Researcher: The target is a CopG family transcriptional regulator from Halobacteriales: MDSIPYKLRRSKVNEGRDQIPFFLREEVVADEDHLQDRLEDDLGEQVYKSDYREAAMVVAQRNPDLVAAVLREWGYDLR

The starting antibody Fv, numbered sequentially along each chain, is: VH: EVQLQQSGPELVKPGASVKISCKASGYNFAEYRMNWVKQSHGKNLEWIGLISPGRGRTRYNQKFKGKATLTVDKSSRTAYMELLSLTSEDSAVYYCARENNDNNSLDVWGAGTTVTVSS VL: DIQMTQTTSSLSASLGDRVTISCRASQDISNALHWYQQKPDGTVNLLIFYSDSLESGVPSRFSGSGSGTDYSLTISNLEQEDIATYFCQQQKFLPKTFGGGTKLEIK

Predicted starting complex, target first:
């Protein structure tokens, strides 16, 4: 049923997903293990890297102001 | 080619400690969690713990807290496990194994390091 | 901790046979089940991940199935190189836990 959560209805971790490559700086990749560890503590089970990466993208899509703040730190919108 | 090269066999006395190395090559060391597994002769495999090499964060099987200490040296792409206060029950083969990013399986294993504790 | 049970500790079969090795979890592990082969020399290889996905480079005569608490590894058309001990491992929950292993011998 469509109302069943994605994790519970899938037969494989990446079912229904497309692979999209990212370019990430080394420090961003290094900090990713901190996010994974924190989520596993909070949720009480191991979390697949593809799951938290997709979840992070959903969070970013729901919070464009937070994404914009990071981009301004990188030098976007300098006035 | 992804490889995990473990240090050679160790013969140690009870009460001593030992530090085993696992040198990684062929992949981005910081991206993959490194796991450690104990195999007692003729016994099941036991998960000891893991280390996230980015910031050095560790997760331990409660059974091995106080026995094992996991560290990494990112510059040499080497993971370490130190075993403290050795007893005959610590005699085993110890494996390092890389955790796959997509499915969290242990997709690459070292050849194992035999630790023998005897007087 | 999640107990992983492989009820068959050793198994003998002939070349060309089809064998099935069973693994049961003490609770639902949602297909977070991997299969490893340990050769007699101690070398450990991943065979199957996430219940039924074949690792790259593993012969297609190996297959995995199962869900929930019950999982199986099937080896068809047994070859001499398949002499090994086979372990299942769950990784939905920490600590990661392994089955007791099934030693396969070929007559």
């Amino acid at each position: 049923m469509d109302s069943i959560p994605y994790k519970l209805r899938r037969s494989k971790v990446n079912e229904g997903r497309d692979q999209i490559p990212f370019f990430l700086r080394e420090e961003v990749v290094a900090d990713e293990d901190h996010l994974q560890d924190r989520l596993e503590d909070d949720l009480g089970e191991q979390v697949y890297k593809s799951d938290y990466r997709e979840a992070a993208m959903v969070v970013a899509q729901r919070n464009p102001d937070l994404v914009a703040a990071v981009l301004r730190e990188w030098g976007y919108d300098l006035r | 080619e992804v490889q995990l090269q473990q240090s050679g066999p160790e013969l140690v006395k009870p009460g001593a400690s030992v530090k085993i190395s696992c040198k990684a090559s062929g992949y981005n060391f910081a991206e993959y969690r490194m796991n450690w597994v104990k195999q007692s002769h003729g016994k099941n495999l036991e998960w000891i713990g893991l280390i996230s090499p980015g910031r050095g964060r560790t997760r331990y099987n409660q059974k091995f807290k106080g026995k094992a200490t996991l560290t990494v040296d990112k510059s040499s792409r080497t993971a370490y496990m130190e075993l403290l206060s050795l007893t005959s029950e610590d005699s085993a083969v110890y494996y390092c194994a890389r955790e796959n990013n997509d499915n969290n399986s242990l997709d690459v294993w070292g050849a194992g390091t035999t630790v023998t504790v005897s007087s | 901790d999640i107990q992983m049970t492989q009820t068959t500790s050793s198994l003998s079969a002939s070349l060309g046979d089809r064998v099935t090795i069973s693994c049961r979890a003490s609770q639902d592990i949602s297909n977070a089940l991997h299969w490893y082969q340990q050769k007699p020399d101690g070398t450990v290889n991943l065979l199957i991940f996430y219940s039924d996905s074949l690792e790259s480079g593993v012969p297609s005569r190996f297959s995995g199935s199962g869900s929930g608490t019950d999982y199986s590894l099937t080896i068809s058309n047994l070859e001499q190189e398949d002499i090994a001990t086979y372990f299942c491992q769950q990784q939905k929950f920490l600590p990661k836990t392994f089955g007791g292993g099934t030693k396969l011998e070929i007559k």

Modeller: All structures and outcomes here come from computational prediction, not laboratory measurement.

Researcher: Step one substitutes S to V at VH position 52 and L to I at VL 94. What happens?

Modeller: The starting design has no reliable pose, so neither original residue has known contacts. Predicted affinity decreases. The variant is also unplaced, leaving no structural explanation.

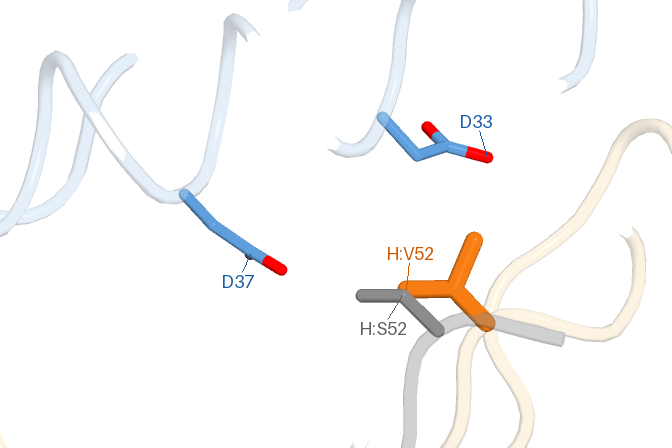
VH S52V near target D33 and D37, with old side chains gray, new ones orange and target residues blue. Throughout, dashed lines are the polar contacts of just the one model drawn; the text counts only contacts that most of the models share.

Researcher: And S to A at VH 52, in CDR-H2, alone?

Modeller: Predicted affinity is essentially unchanged, although alanine rests against target D33.

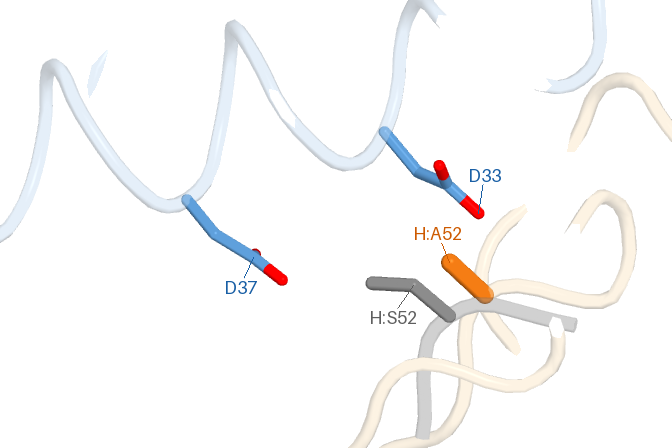
VH S52A near target D33 and D37.

Researcher: What about Y to D at VL 50, in CDR-L2?

Modeller: Predicted affinity stays level, and the pose remains uncertain.

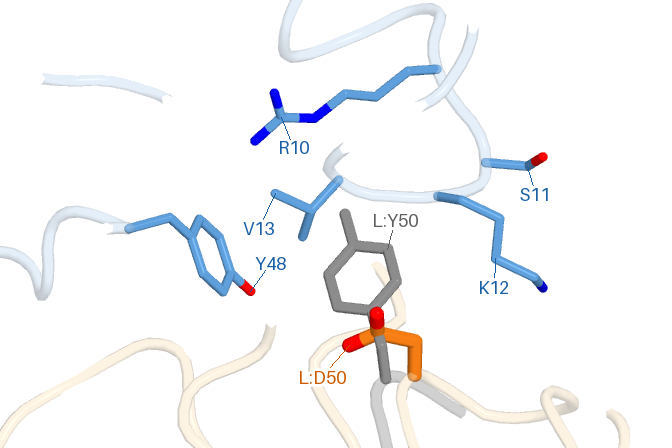
VL Y50D near target K12, V13 and Y48.

Researcher: Then N to A at VH 28, with Y to F at VL 50?

Modeller: Again predicted affinity holds steady. VL F50 lies against target K12, V13 and Y48, while VH A28 finds no consistent partner.

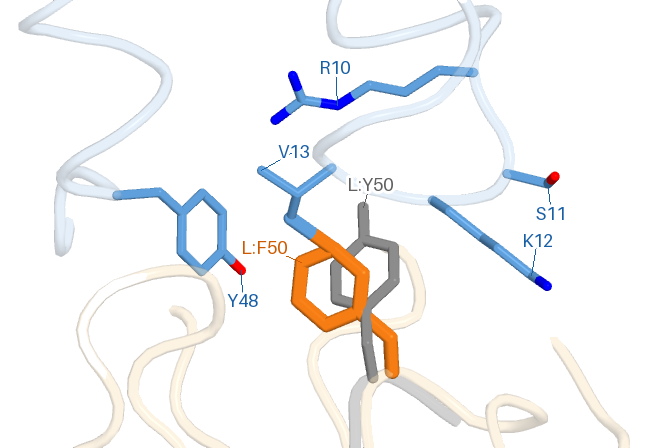
VL Y50F near target K12, V13 and Y48.

Researcher: How about R to V at VH 59 and N to W at VH 104?

Modeller: Predicted affinity decreases, with no dependable pose to show why. The starting design remains the parent.

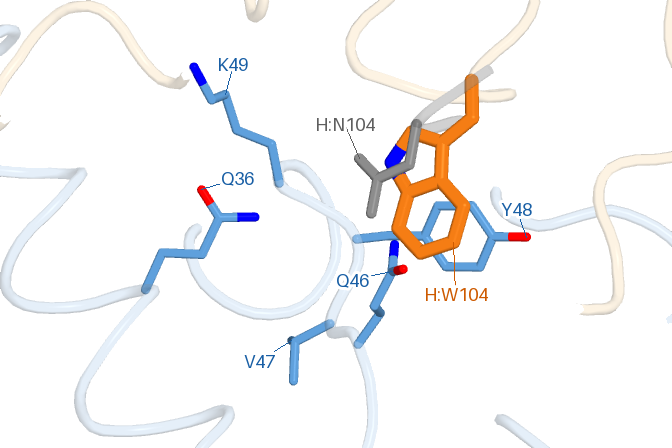
VH N104W near target Q46, Y48 and K49.

Researcher: The next step changes VL: N to K at 31, S to D at 53 and Q to S at 91.

Modeller: Predicted affinity increases, and this becomes the parent. VL D53 forms a salt bridge with target K12, while VL K31 and S91 graze target S11 and Q46, respectively. Pairing opposite charges plausibly anchors the pose, but no substitution is isolated.

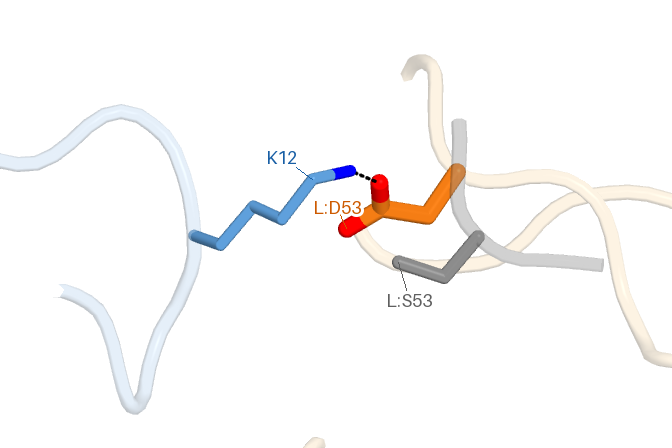
VL S53D beside target K12.

Researcher: Staying in VL, what about A to L at 32, Y to F at 50, F to L at 93 and L to V at 94?

Modeller: In the parent, A32 brushes target Y48, Y50 contacts K12, V13 and Y48, F93 skims G44 through Q46, and L94 rests on Q46. Predicted affinity decreases sharply, and the pose becomes unreliable. Reshaping several hydrophobic contacts at once may spoil the fit.

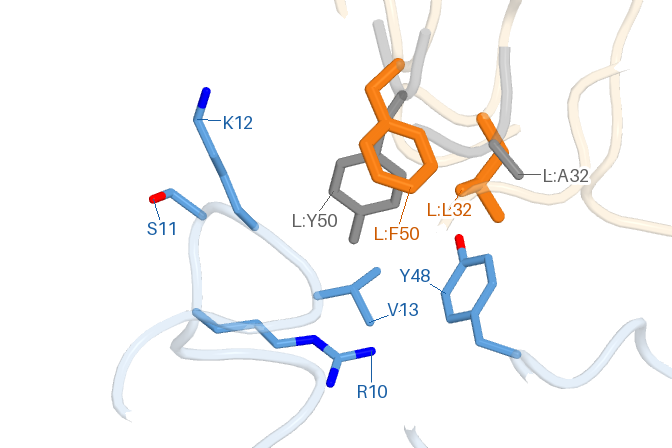
VL Y50F and A32L near target K12, V13 and Y48.

Researcher: And S to D at VH 52, D to N at VH 102 and F to L at VL 93?

Modeller: VH S52 sits against target D33, VH D102 lightly touches V13, N14, Y48 and S50, and VL F93 skims G44 through Q46. There is a large decrease in predicted affinity, again without a trustworthy pose. Aspartate could repel target D33, though both steep losses also share the VL 93 substitution.

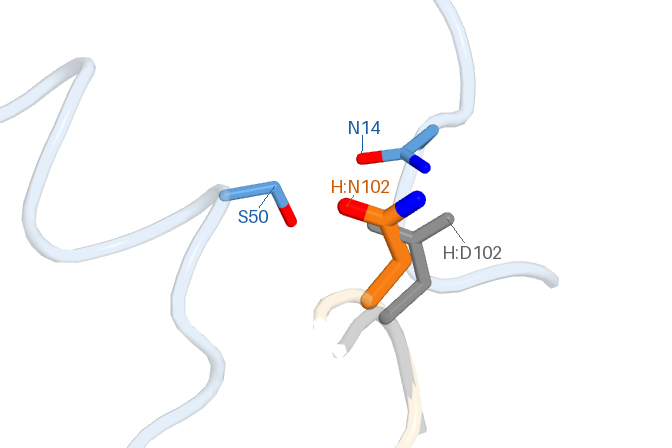
VH D102N near target N14 and S50.

Researcher: What of R to K at VH 55 and S to E at VL 30?

Modeller: VH R55 contacts target A30 and pairs with D31; VL S30 grazes target K7. Predicted affinity barely moves. Lysine keeps the D31 bridge, and glutamate pairs with K7 but approaches target E45, so attraction and repulsion may cancel.

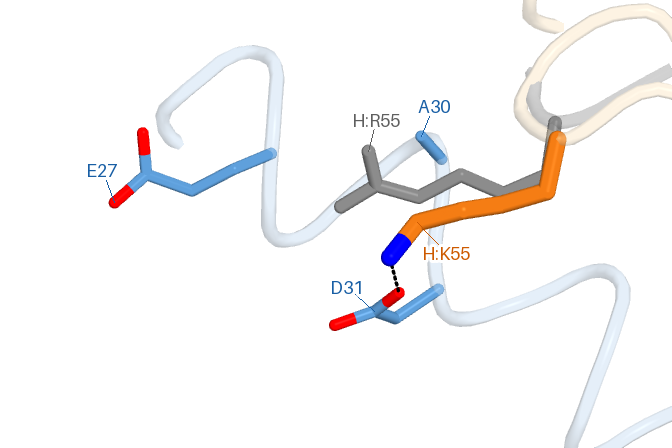
VH R55K near target E27, A30 and D31.

Researcher: Now VH takes A to I at 30 and S to G at 52.

Modeller: The alanine has no stable contact, and the serine leans on target D33. Predicted affinity increases, so both carry forward. Isoleucine reaches target E26 and V29, glycine nearly withdraws from D33, and VH R55 gains a hydrogen bond to target E27's backbone. Added hydrophobic packing may help, but the credit is shared.

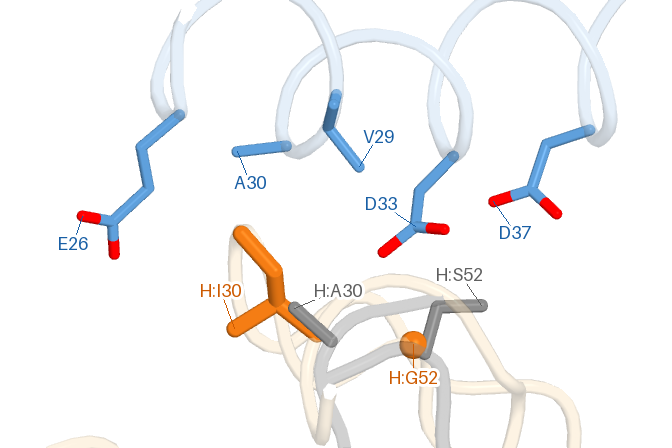
VH A30I and S52G near target E26, V29 and D33.

Researcher: What about R to I at VH 59, D to T at VH 102 and L to F at VL 94?

Modeller: VH R59 bridges target D37, E40 and D41, VH D102 brushes the same residues as before, and VL L94 contacts target Q46. Predicted affinity decreases steeply. Isoleucine cannot form salt bridges, the likeliest cause, although threonine keeps the light contacts and phenylalanine additionally reaches target E40.

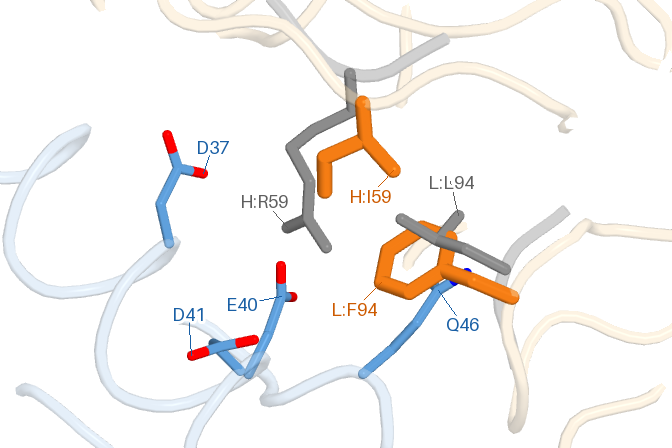
VH R59I and VL L94F near target D37, E40, D41 and Q46.

Researcher: And N to D at VH 101, in CDR-H3?

Modeller: Asparagine lies against target K49, their backbones hydrogen-bonded. Predicted affinity is about the same. Aspartate adds a salt bridge to K49, but VH E31 loses one with target R53, perhaps an even trade. The parent stays.

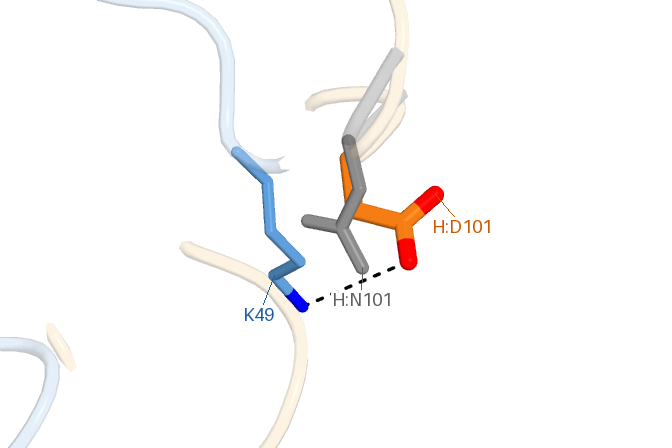
VH N101D beside target K49.

Researcher: Suppose N to D at VH 101 joins G to A at VH 52, E to Q at VH 99 and K to L at VL 96.

Modeller: Beforehand, VH N101 holds target K49, while VH G52, VH E99 and VL K96 only graze target D33, Q36 and Q46, respectively. Predicted affinity increases, giving a new parent. VH A52 meets D33, VH D101 bridges K49, and VH Q99 and VL S91 hydrogen-bond to Q46, which VL L96 still just brushes. Some bonds elsewhere disappear, including VH R59's to target E40. Since D101 alone is neutral, neutral groups bonding to Q46 may matter more.

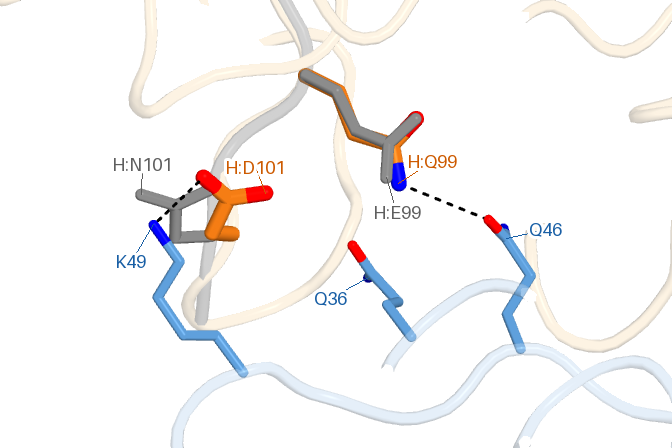
VH N101D and E99Q near target Q36, Q46 and K49.

Researcher: Next, VH takes G to K at 54 and R to G at 57.

Modeller: G54 skims target A30; R57 bridges target D33 and hydrogen-bonds to H34. Here predicted affinity decreases. Lysine gains contacts, including a bridge to target E32, but glycine loses hold, and VH I30 leaves target E26 and V29. Those losses probably outweigh the gains.

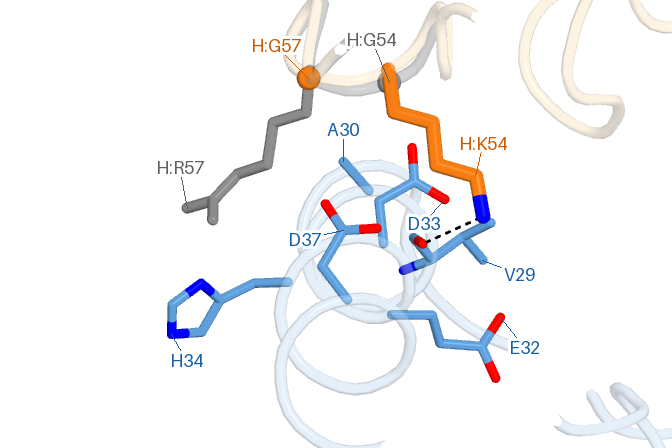
VH G54K and R57G near target V29, E32, D33 and H34.

Researcher: What about K to Y at VL 92, in CDR-L3?

Modeller: Lysine lies against target E45, near like-charged K7, with a backbone bond to Q46. The result is a decrease in predicted affinity. Tyrosine keeps the E45 and Q46 contacts, but VH R33 and R59 lose hydrogen bonds. Positive charge beside E45 may help position the antibody.

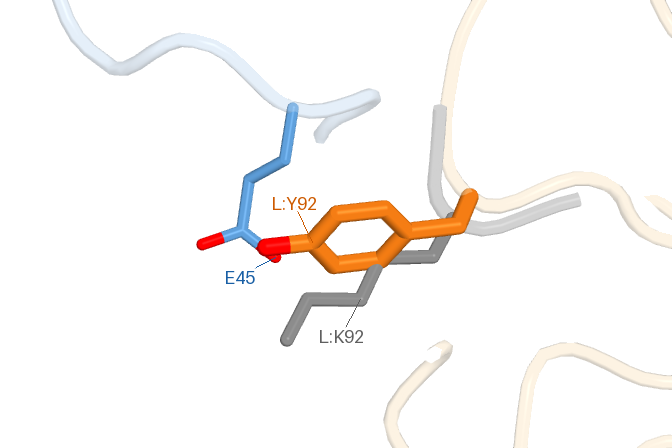
VL K92Y beside target E45.

Researcher: And K to R at VL 92, with D to E at VL 53, which bridges target K12?

Modeller: Predicted affinity is little changed. Arginine forms a salt bridge with target E45, while glutamate touches K12 without bridging it, possibly offsetting the gain.

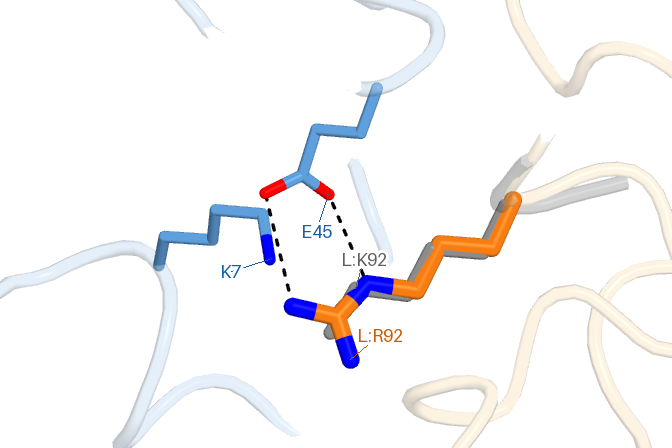
VL K92R near target K7 and E45.

Researcher: How about R to N at VH 57, which engages target D33 and H34?

Modeller: Predicted affinity increases, and the substitution is kept. Asparagine gives up the salt bridge but hydrogen-bonds to target H34 and D37. VH G54's backbone now bonds to D33, and VH R55 settles against H34. A shorter polar side chain seems to seat the loop better, while keeping a grip that glycine lacks.

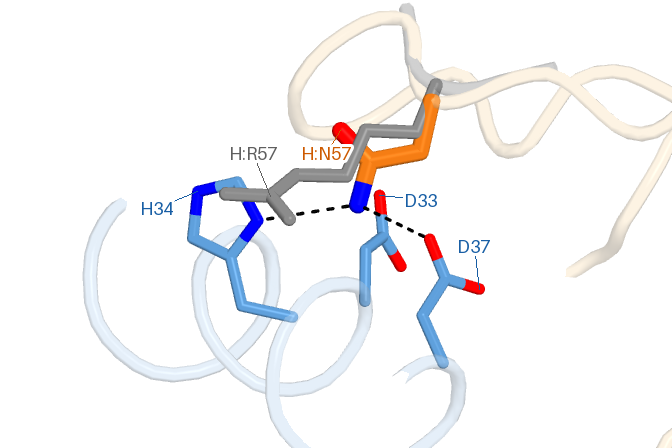
VH R57N near target D33, H34 and D37.

Researcher: And Q to Y at VH 99, which hydrogen-bonds to target Q46?

Modeller: Predicted affinity decreases. Tyrosine keeps that bond and some contacts appear elsewhere, but VH R33 loses its bonds to target D37 and Q46. The bulky ring probably disturbs its neighbours.

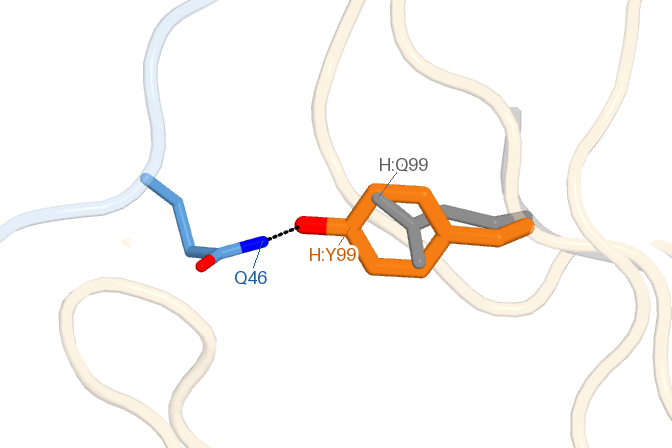
VH Q99Y beside target Q46.

Researcher: Which design is best overall?

Modeller: The parent carrying VH N57, with a confident pose and far higher predicted affinity than the start: VH: EVQLQQSGPELVKPGASVKISCKASGYNFIEYRMNWVKQSHGKNLEWIGLIAPGRGNTRYNQKFKGKATLTVDKSSRTAYMELLSLTSEDSAVYYCARQNDDNNSLDVWGAGTTVTVSS VL: DIQMTQTTSSLSASLGDRVTISCRASQDISKALHWYQQKPDGTVNLLIFYSDDLESGVPSRFSGSGSGTDYSLTISNLEQEDIATYFCQQSKFLPLTFGGGTKLEIK

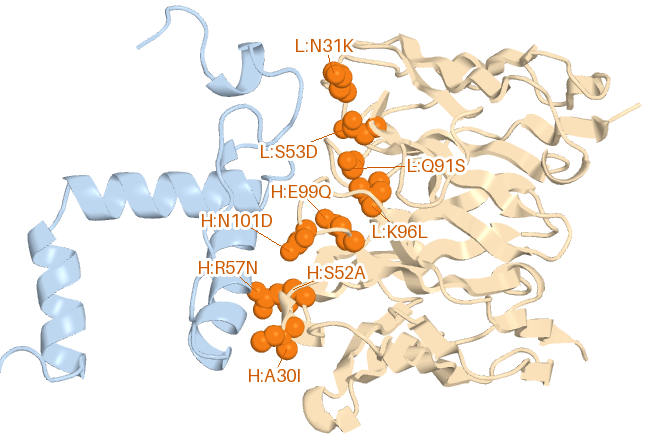
The final complex, with the target pale blue, the binder pale orange and substituted side chains as orange spheres.

Researcher: What does this target want from a binder?

Modeller: The predictions favor arginines at VH 33, 55 and 59 facing the acidic stretch from target D31 to D41. Nearby, they favor a hydrophobe at VH 30 against target V29, a small uncharged residue at VH 52, and a short polar one at VH 57.

Target Q46 suits hydrogen bonds from VH Q99 and the backbones of VL 91 and 92, plus packing from VL L94. Positive charge at VL 92 and phenylalanine at VL 93 meet target E45. Aspartates at VL 53 and VH 101 pair with target K12 and K49, while VL Y50 covers K12 and V13.

The predictions disfavor tyrosine at VH 99 or VL 92. Less certainly, since these substitutions come in combinations, they disfavor removing VH R59, glycine at VH 57, acid at VH 52 and replacing VL F93. An extra salt bridge counts for little when it costs contacts elsewhere.